Substitutions in a minibinder designed against MoaE

The starting design, an 82-residue minibinder, was modelled lying along a strand of molybdenum cofactor biosynthesis protein MoaE from a Candidatus Bathyarchaeota archaeon. All structures and outcomes here were computed, and binding was never measured.

Target sequence: MKVKISDKLDDLNSLLNEIKETSTDIGAIIIFVGSVRGLGRDGERVLRLEYEAYEGVVEKTLEKIISDLKDKYGIIDAIVEHKIGPAHVGEDTVYALVASRHREEGFKSLIELIERLKHEVPIWKREVTEKGSYWIKST

Starting binder sequence: DDIEISASIEDNQLNIDAEVEEDNFRFVFLMIFNADDDDDGDTEMELDDLELRLTQKNGRYRVELRFGDDEDEVSARKKSSQ

This is the structural model for those sequences.
């Protein structure tokens, strides 16, 4: 498994190649990408998102989540990377990769991973617009 | 109107790209499956208002994506070899 909380994500194609090399039994890879979306039609412009995390705690929590998914669903491996600090419009902020023998357990594992990341992992974001900023629970 | 899905089969791999936009955030699911297995069936996943269903039958793949009231679907078929 790999968990990285950093100001910069690794290249997604590099992560895909890394997880592919863990086993010849892989029949499914499911990837979730989250990114910052541009302005809505009403003229309010999102300039960037700013992420904060309790480093160390986040990594241990994610490692525990991945271990639970391996035990529960029998997935082969998982990689999770989350950006901290500023993320501008168009930037990716999270990569989650699951490799499994079959697609069914891959789907179930990725969905649970995203749900637990959203609800159990202490990552917070602040939306910065031209008029100000406010904190939003991470999704 | 906030969803988009595509699927293709290349080099015996089924590639699915499911894109969802909500508020100030964009989610993309990229799915890469081995296309030469013999296991027909349905696979479903549900995350909040998002529902995805993958159906495989006789080398034909159908992906249905629903987000709230919006829905989209695509199909891909494994090309026969001689």
């Amino acid at each position: 498994m790999k968990v990285k909380i950093s100001d910069k994500l690794d290249d997604l194609n590099s992560l895909l190649n890394e997880i592919k090399e863990t086993s010849t039994d892989i029949g499914a890879i499911i990837i979730f990408v989250g990114s910052v979306r541009g302005l809505g039609r009403d003229g309010e412009r999102v300039l960037r998102l700013e992420y904060e995390a309790y480093e160390g705690v986040v990594e241990k929590t994610l490692e525990k989540i991945i271990s639970d998914l391996k035990d529960k669903y029998g997935i082969i491996d998982a990689i999770v990377e989350h950006k901290i600090g500023p993320a501008h419009v168009g930037e990716d902020t999270v990569y989650a990769l699951v490799a499994s023998r079959h697609r069914e357990e891959g789907f179930k594992s990725l969905i649970e991973l995203i749900e637990r990341l959203k609800h159990e992992v202490p990552i917070w974001k602040r939306e910065v617009t031209e008029k100000g900023s406010y904190w939003i629970k991470s999704t | 109107d906030d969803i988009e899905i595509s699927a293709s089969i290349e080099d015996n791999q089924l590639n699915i790209d499911a894109e969802v936009e909500e508020d100030n955030f964009r989610f993309v699911f990229l799915m890469i499956f081995n296309a030469d297995d013999d296991d027909d069936g349905d696979t479903e996943m549900e995350l909040d208002d998002l529902e995805l269903r993958l159906t495989q039958k006789n080398g034909r793949y159908r992906v249905e994506l629903r987000f709230g009231d919006d829905e989209d679907e695509v199909s891909a078929r494994k090309k026969s070899s001689q």

The binder's third strand, from Arg26 to Asn34, paired antiparallel with target Gly27 to Ser35 through backbone hydrogen bonds. Side chains from its third, fourth and fifth strands covered the target helix bearing Arg103, Phe107, Ile111 and Ile114. Each candidate was built on, and compared with, the best design so far, called the incumbent.

1. T43N replaced a threonine that hydrogen-bonded to target Arg103 and rested against Glu104 and Phe107. The modelled interaction got much weaker. No reliable pose emerged, leaving the cause unclear.

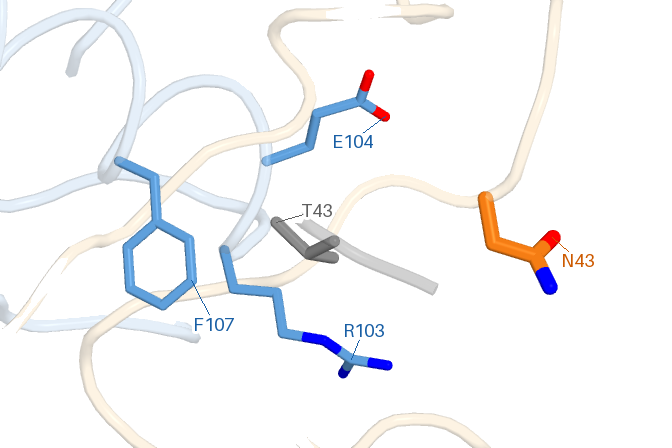
T43N overlaid on the earlier pose near target Arg103, Glu104 and Phe107, with the old side chain gray, the new one orange and target residues blue. These views use one predicted model apiece and draw its polar contacts as dashes; the text counts only contacts that most of the models share.

2. I32L altered a residue that touched target Leu16 and paired with the Ile29 backbone. Predicted affinity fell sharply. The binder could not be placed with confidence, so contacts could not explain this response to a conservative substitution.

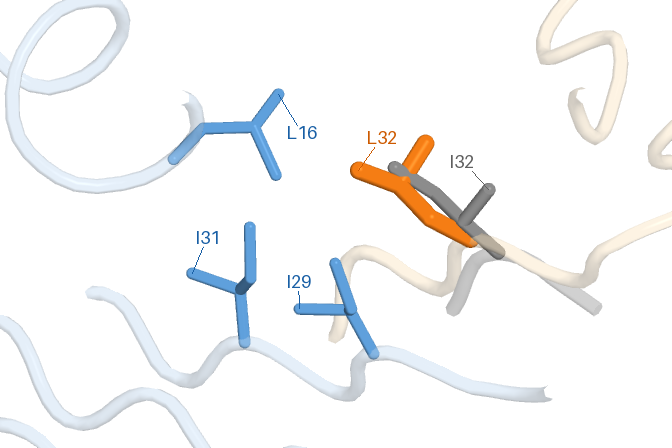
I32L with target Leu16, Ile29 and Ile31.

3. N24D/D39K changed two loop residues: Asn24 hydrogen-bonded to target Glu127 and the Arg37 backbone, while Asp39 grazed His102 and Arg103. The modelled interface deteriorated severely. The pose was uncertain, and neither substitution could be singled out.

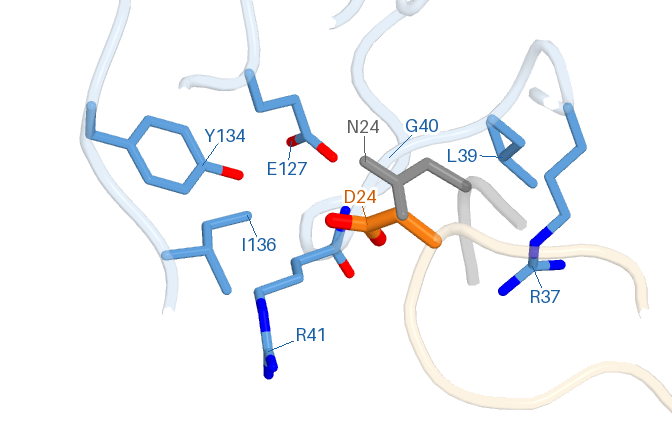
N24D with target Arg37, Leu39 and Glu127.

4. T43N/L47I combined asparagine at the position facing target Arg103 with a change to Leu47, which lay against target Ile111, Ile114 and Glu115. The pair was predicted to weaken binding greatly and gave no dependable pose. T43N alone had done likewise, so the effect of Ile47 remained unknown.

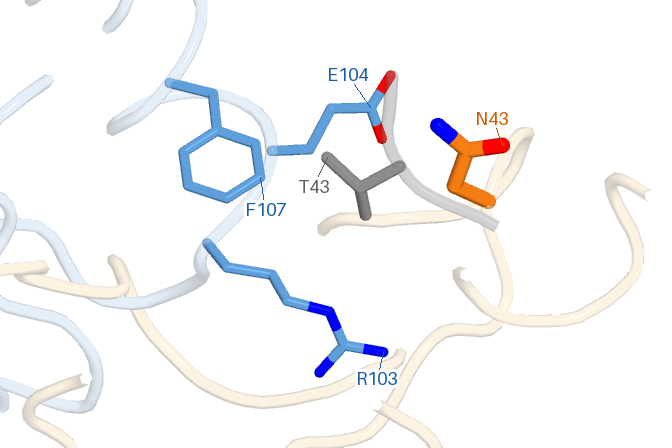
T43N overlaid on the earlier pose near target Arg103, Glu104 and Phe107.

5. Q13F/F29W replaced Gln13, which had no stable target contact, and Phe29, which nestled against target Phe32, Leu110 and Ile114. Predicted affinity dropped steeply, with no clear placement. Tryptophan may have been too bulky for that site, although Phe13 could also have contributed.

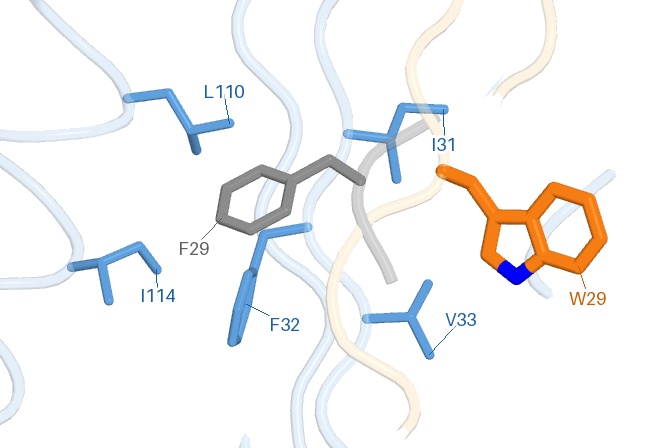
F29W with target Phe32, Leu110 and Ile114.

6. D39A/L54E changed Asp39, which brushed target His102 and Arg103, and Leu54, which leaned on Arg103. The modelled interaction became far weaker and its geometry uncertain. Glutamate might suit an arginine's charge, but it possibly gave up useful nonpolar packing; the two effects were not separated.

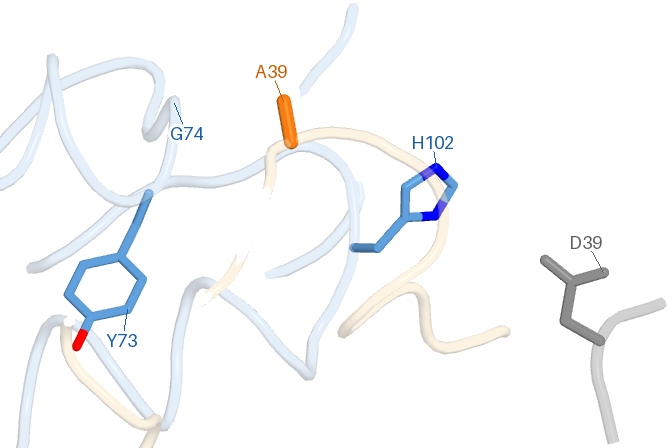
D39A overlaid on the earlier pose near target Tyr73, Gly74 and His102.

7. N24D/F25E made neighbouring residues acidic: Asn24, which bonded to target Arg37 and Glu127, and Phe25, which touched Leu49. Predicted affinity rose substantially, and this candidate became the incumbent. Both new side chains formed salt bridges with target Lys125. Asp24 also kept the Arg37 backbone bond and packed against Leu49, while binder Thr43 lost touch with target Glu104. Pairing with the lysine probably outweighed repulsion between Asp24 and target Glu127.

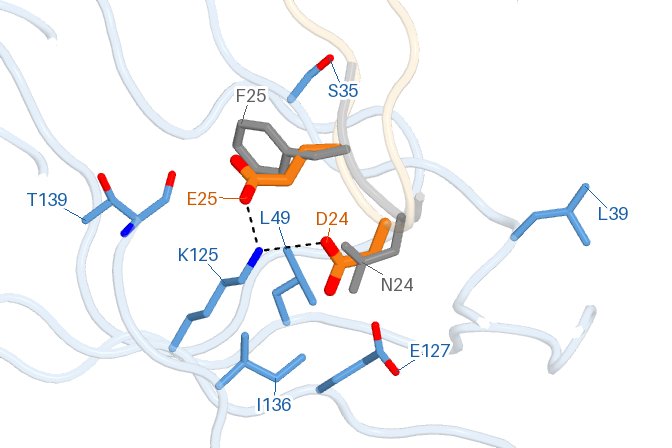
N24D/F25E with target Leu49, Lys125 and Glu127.

8. T43N was applied to the new incumbent, in which Thr43 touched only target Phe107. The modelled interface improved, and the substitution was carried forward. Asn43 hydrogen-bonded to target Arg103 and packed against both it and Phe107, which binder Leu54 now reached too. The longer amide seemed to suit the arginine, but the contrast with candidate 1 suggested that the benefit depended on the acidic pair being present.

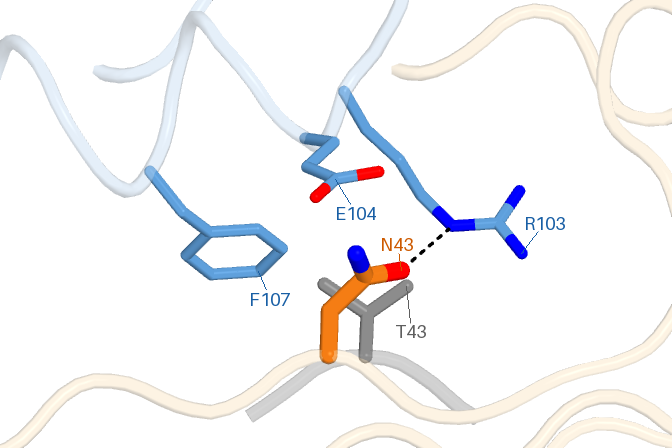
T43N with target Arg103, Glu104 and Phe107.

9. E25V replaced the glutamate paired with target Lys125. It was predicted to weaken binding markedly. Valine only skimmed target Ser35, Arg37, Leu49 and Lys125, while binder Met31 and Leu47 lost contact with target Ile30 and Ile111, respectively. This single substitution pointed to the Glu25 salt bridge as an anchor for the wider interface.

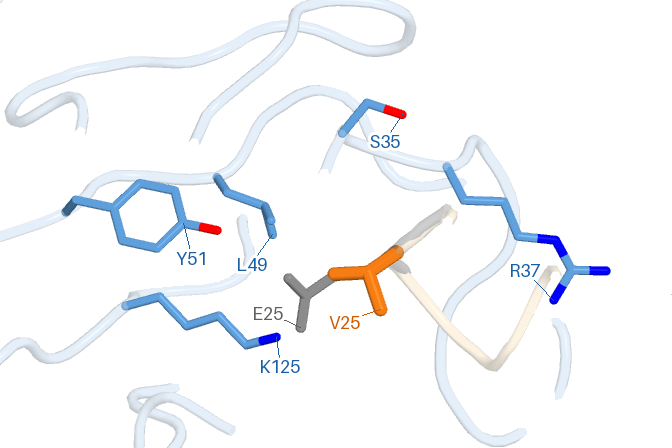
E25V with target Ser35, Arg37, Leu49 and Lys125.

10. D24Y/M45L changed Asp24, which paired with target Lys125 and the Arg37 and Leu39 backbones, and Met45, which covered Phe107 and Ile111. The modelled interaction got much weaker, with no trustworthy pose. Trading a salt bridge for a bulky ring was a plausible cause, though not an isolated one.

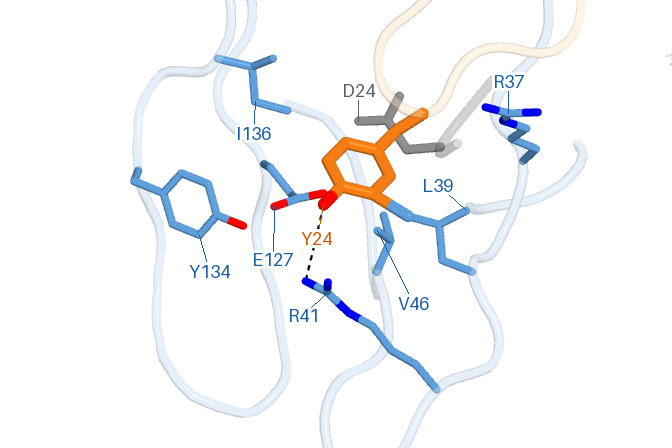
D24Y with target Arg37, Leu39 and Glu127.

11. D39K/M45L replaced Asp39, whose backbone now bonded to target Arg103, and Met45, which lay on Phe107 and Ile111. Predicted affinity rose, making this the incumbent. Lys39 kept the backbone bond and Leu45 touched only Phe107, so the contacts did not explain the gain or assign it to either substitution. The result did cast more suspicion on Tyr24 in candidate 10.

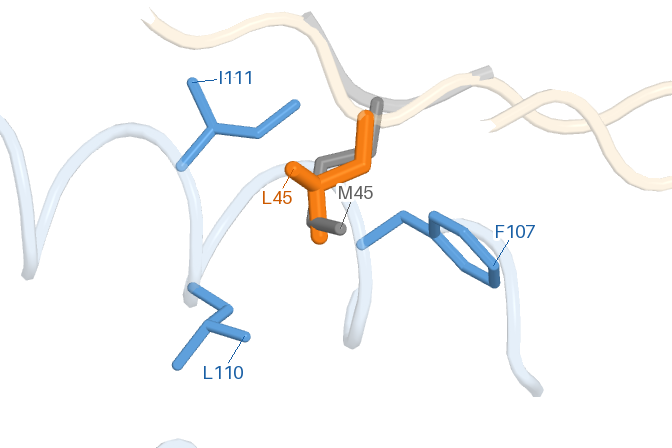
M45L with target Phe107, Leu110 and Ile111.

12. L30I altered a residue that packed against target Ile31 and paired with its backbone. The modelled interface was essentially unchanged, and the incumbent stood. Isoleucine kept both contacts, suggesting that either isomer suited this strand position.

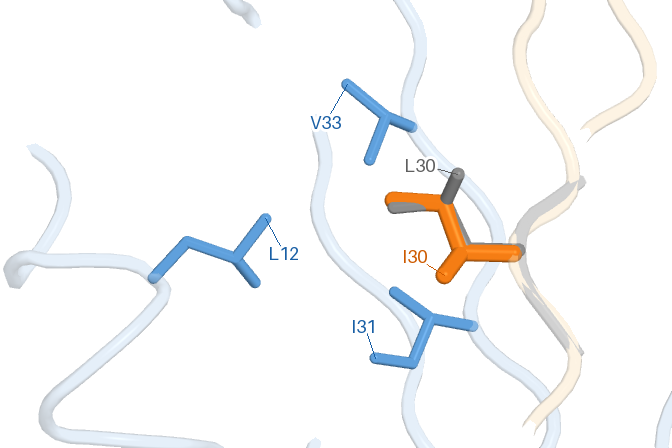
L30I with target Leu12, Ile31 and Val33.

13. F33Q/D38Y changed Phe33, which contacted target Ala28, Ile30, Arg103 and Phe107, and Asp38, which hydrogen-bonded to His102 and formed a salt bridge with Arg103. Predicted affinity fell steeply, and no convincing pose remained. Losing either the aromatic packing or the charge pair could have been responsible.

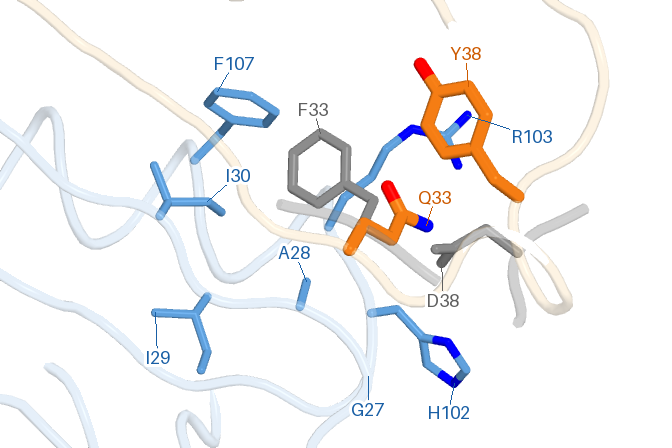
F33Q/D38Y with target Ala28, Ile30, His102, Arg103 and Phe107.

14. L30I/I32L swapped isomers at the residues facing target Ile31 and Leu16. Predicted affinity held about level, and neither substitution was retained. Both positions kept their packing and strand pairing, although binder Asp37 and Asp38 lost some contacts with target His102 and Arg103. Compared with candidate 2, Leu32 was tolerated, perhaps because the interface was better anchored elsewhere.

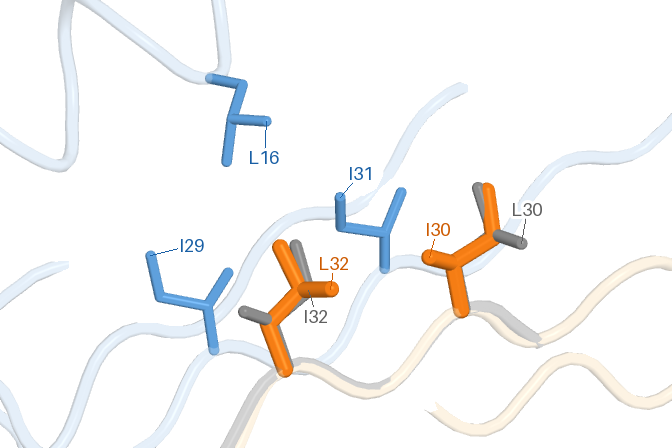
L30I/I32L with target Leu16, Ile29 and Ile31.

15. D37S/L45F replaced Asp37, whose backbone bonded to target His102, and Leu45, which touched Phe107. The modelled interaction got weaker. Ser37 kept its bond and reached target Gly27, and Phe45 added Ile111, but binder Leu47 lost Ile111 and Leu54 lost Phe107. The larger ring may have displaced its neighbours, though an effect of serine could not be excluded.

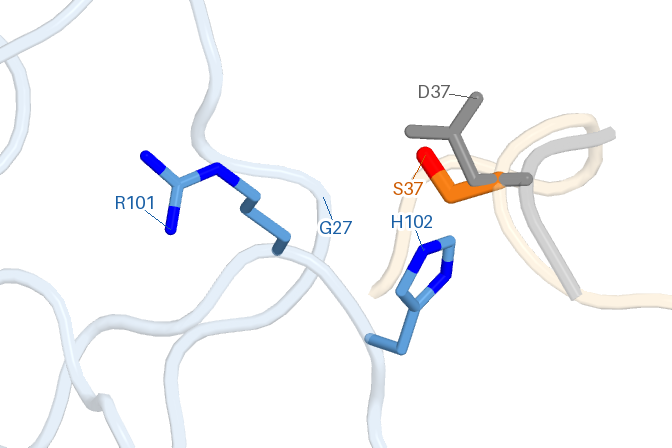
D37S with target Gly27, Arg101 and His102.

16. L47S/L52D made two leucines polar: Leu47, against target Ile111, Ile114 and Glu115, and Leu52, against Phe107. The modelled interface deteriorated badly, leaving the pose unresolved. A hydroxyl and a carboxylate were probably poor partners for this largely hydrophobic helix face.

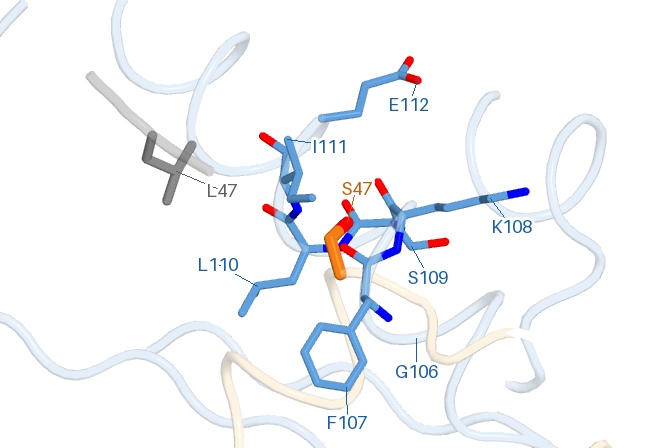
L47S overlaid on the earlier pose near target Phe107, Leu110 and Ile111.

17. V28I/L47E changed Val28, paired with the backbone of target Val33, and Leu47, which covered Ile111, Ile114 and Glu115. Together they were predicted to weaken binding greatly, and the placement was unreliable. Glu47 would have put a negative charge beside two isoleucines and another acid, a likely penalty, although Ile28 was never tested alone.

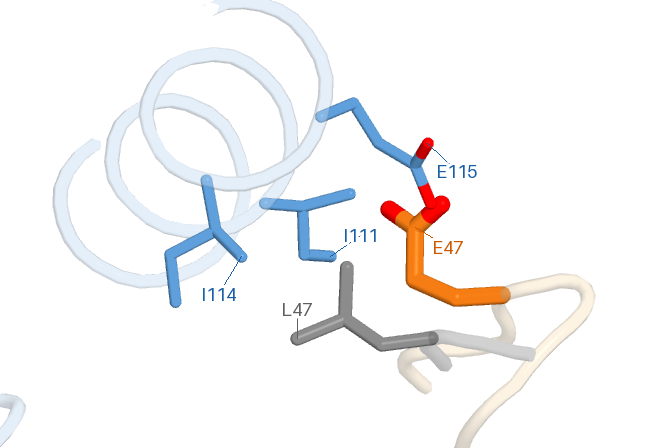
L47E overlaid on the earlier pose near target Ile111, Ile114 and Glu115.

The best design overall was candidate 11, carrying N24D/F25E/D39K/T43N/M45L. Its interface was modelled with confidence, and its predicted affinity was far above that of the start.

Final binder sequence: DDIEISASIEDNQLNIDAEVEEDDERFVFLMIFNADDDKDGDNELELDDLELRLTQKNGRYRVELRFGDDEDEVSARKKSSQ

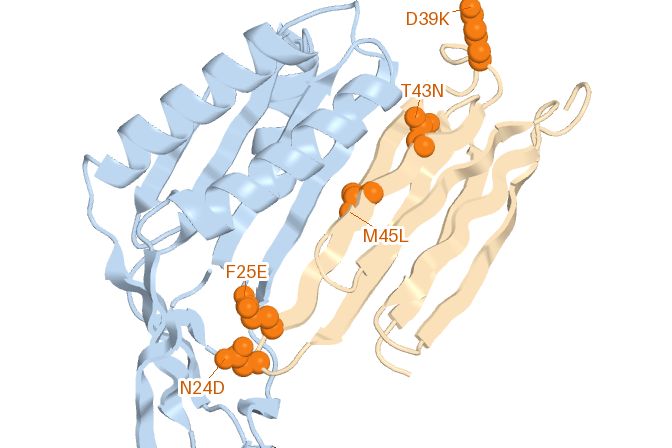
The final complex, with the target pale blue, the binder pale orange and side chains that differ from the start as orange spheres.

For this target, the predictions favored a binder strand paired with target Gly27 to Ser35, with hydrophobic packing alongside and polar anchors at both ends. At one end, acids at binder positions 24 and 25 engaged target Lys125, with the clearest evidence for Glu25. At the other, binder Asp38 and Asn43 engaged target Arg103, asparagine helping only once the acidic pair was in place. Between them, the preferred design kept Phe29, Met31, Phe33 and leucines 45, 47, 52 and 54 against the target helix, chiefly around Phe107 and Ile114. Binder positions 30 and 32 accepted leucine or isoleucine in the later background. The predictions argued against removing the acids and, less firmly because those substitutions came in pairs, against larger rings at binder positions 29 and 45 or polar side chains at 33, 47, 52 and 54.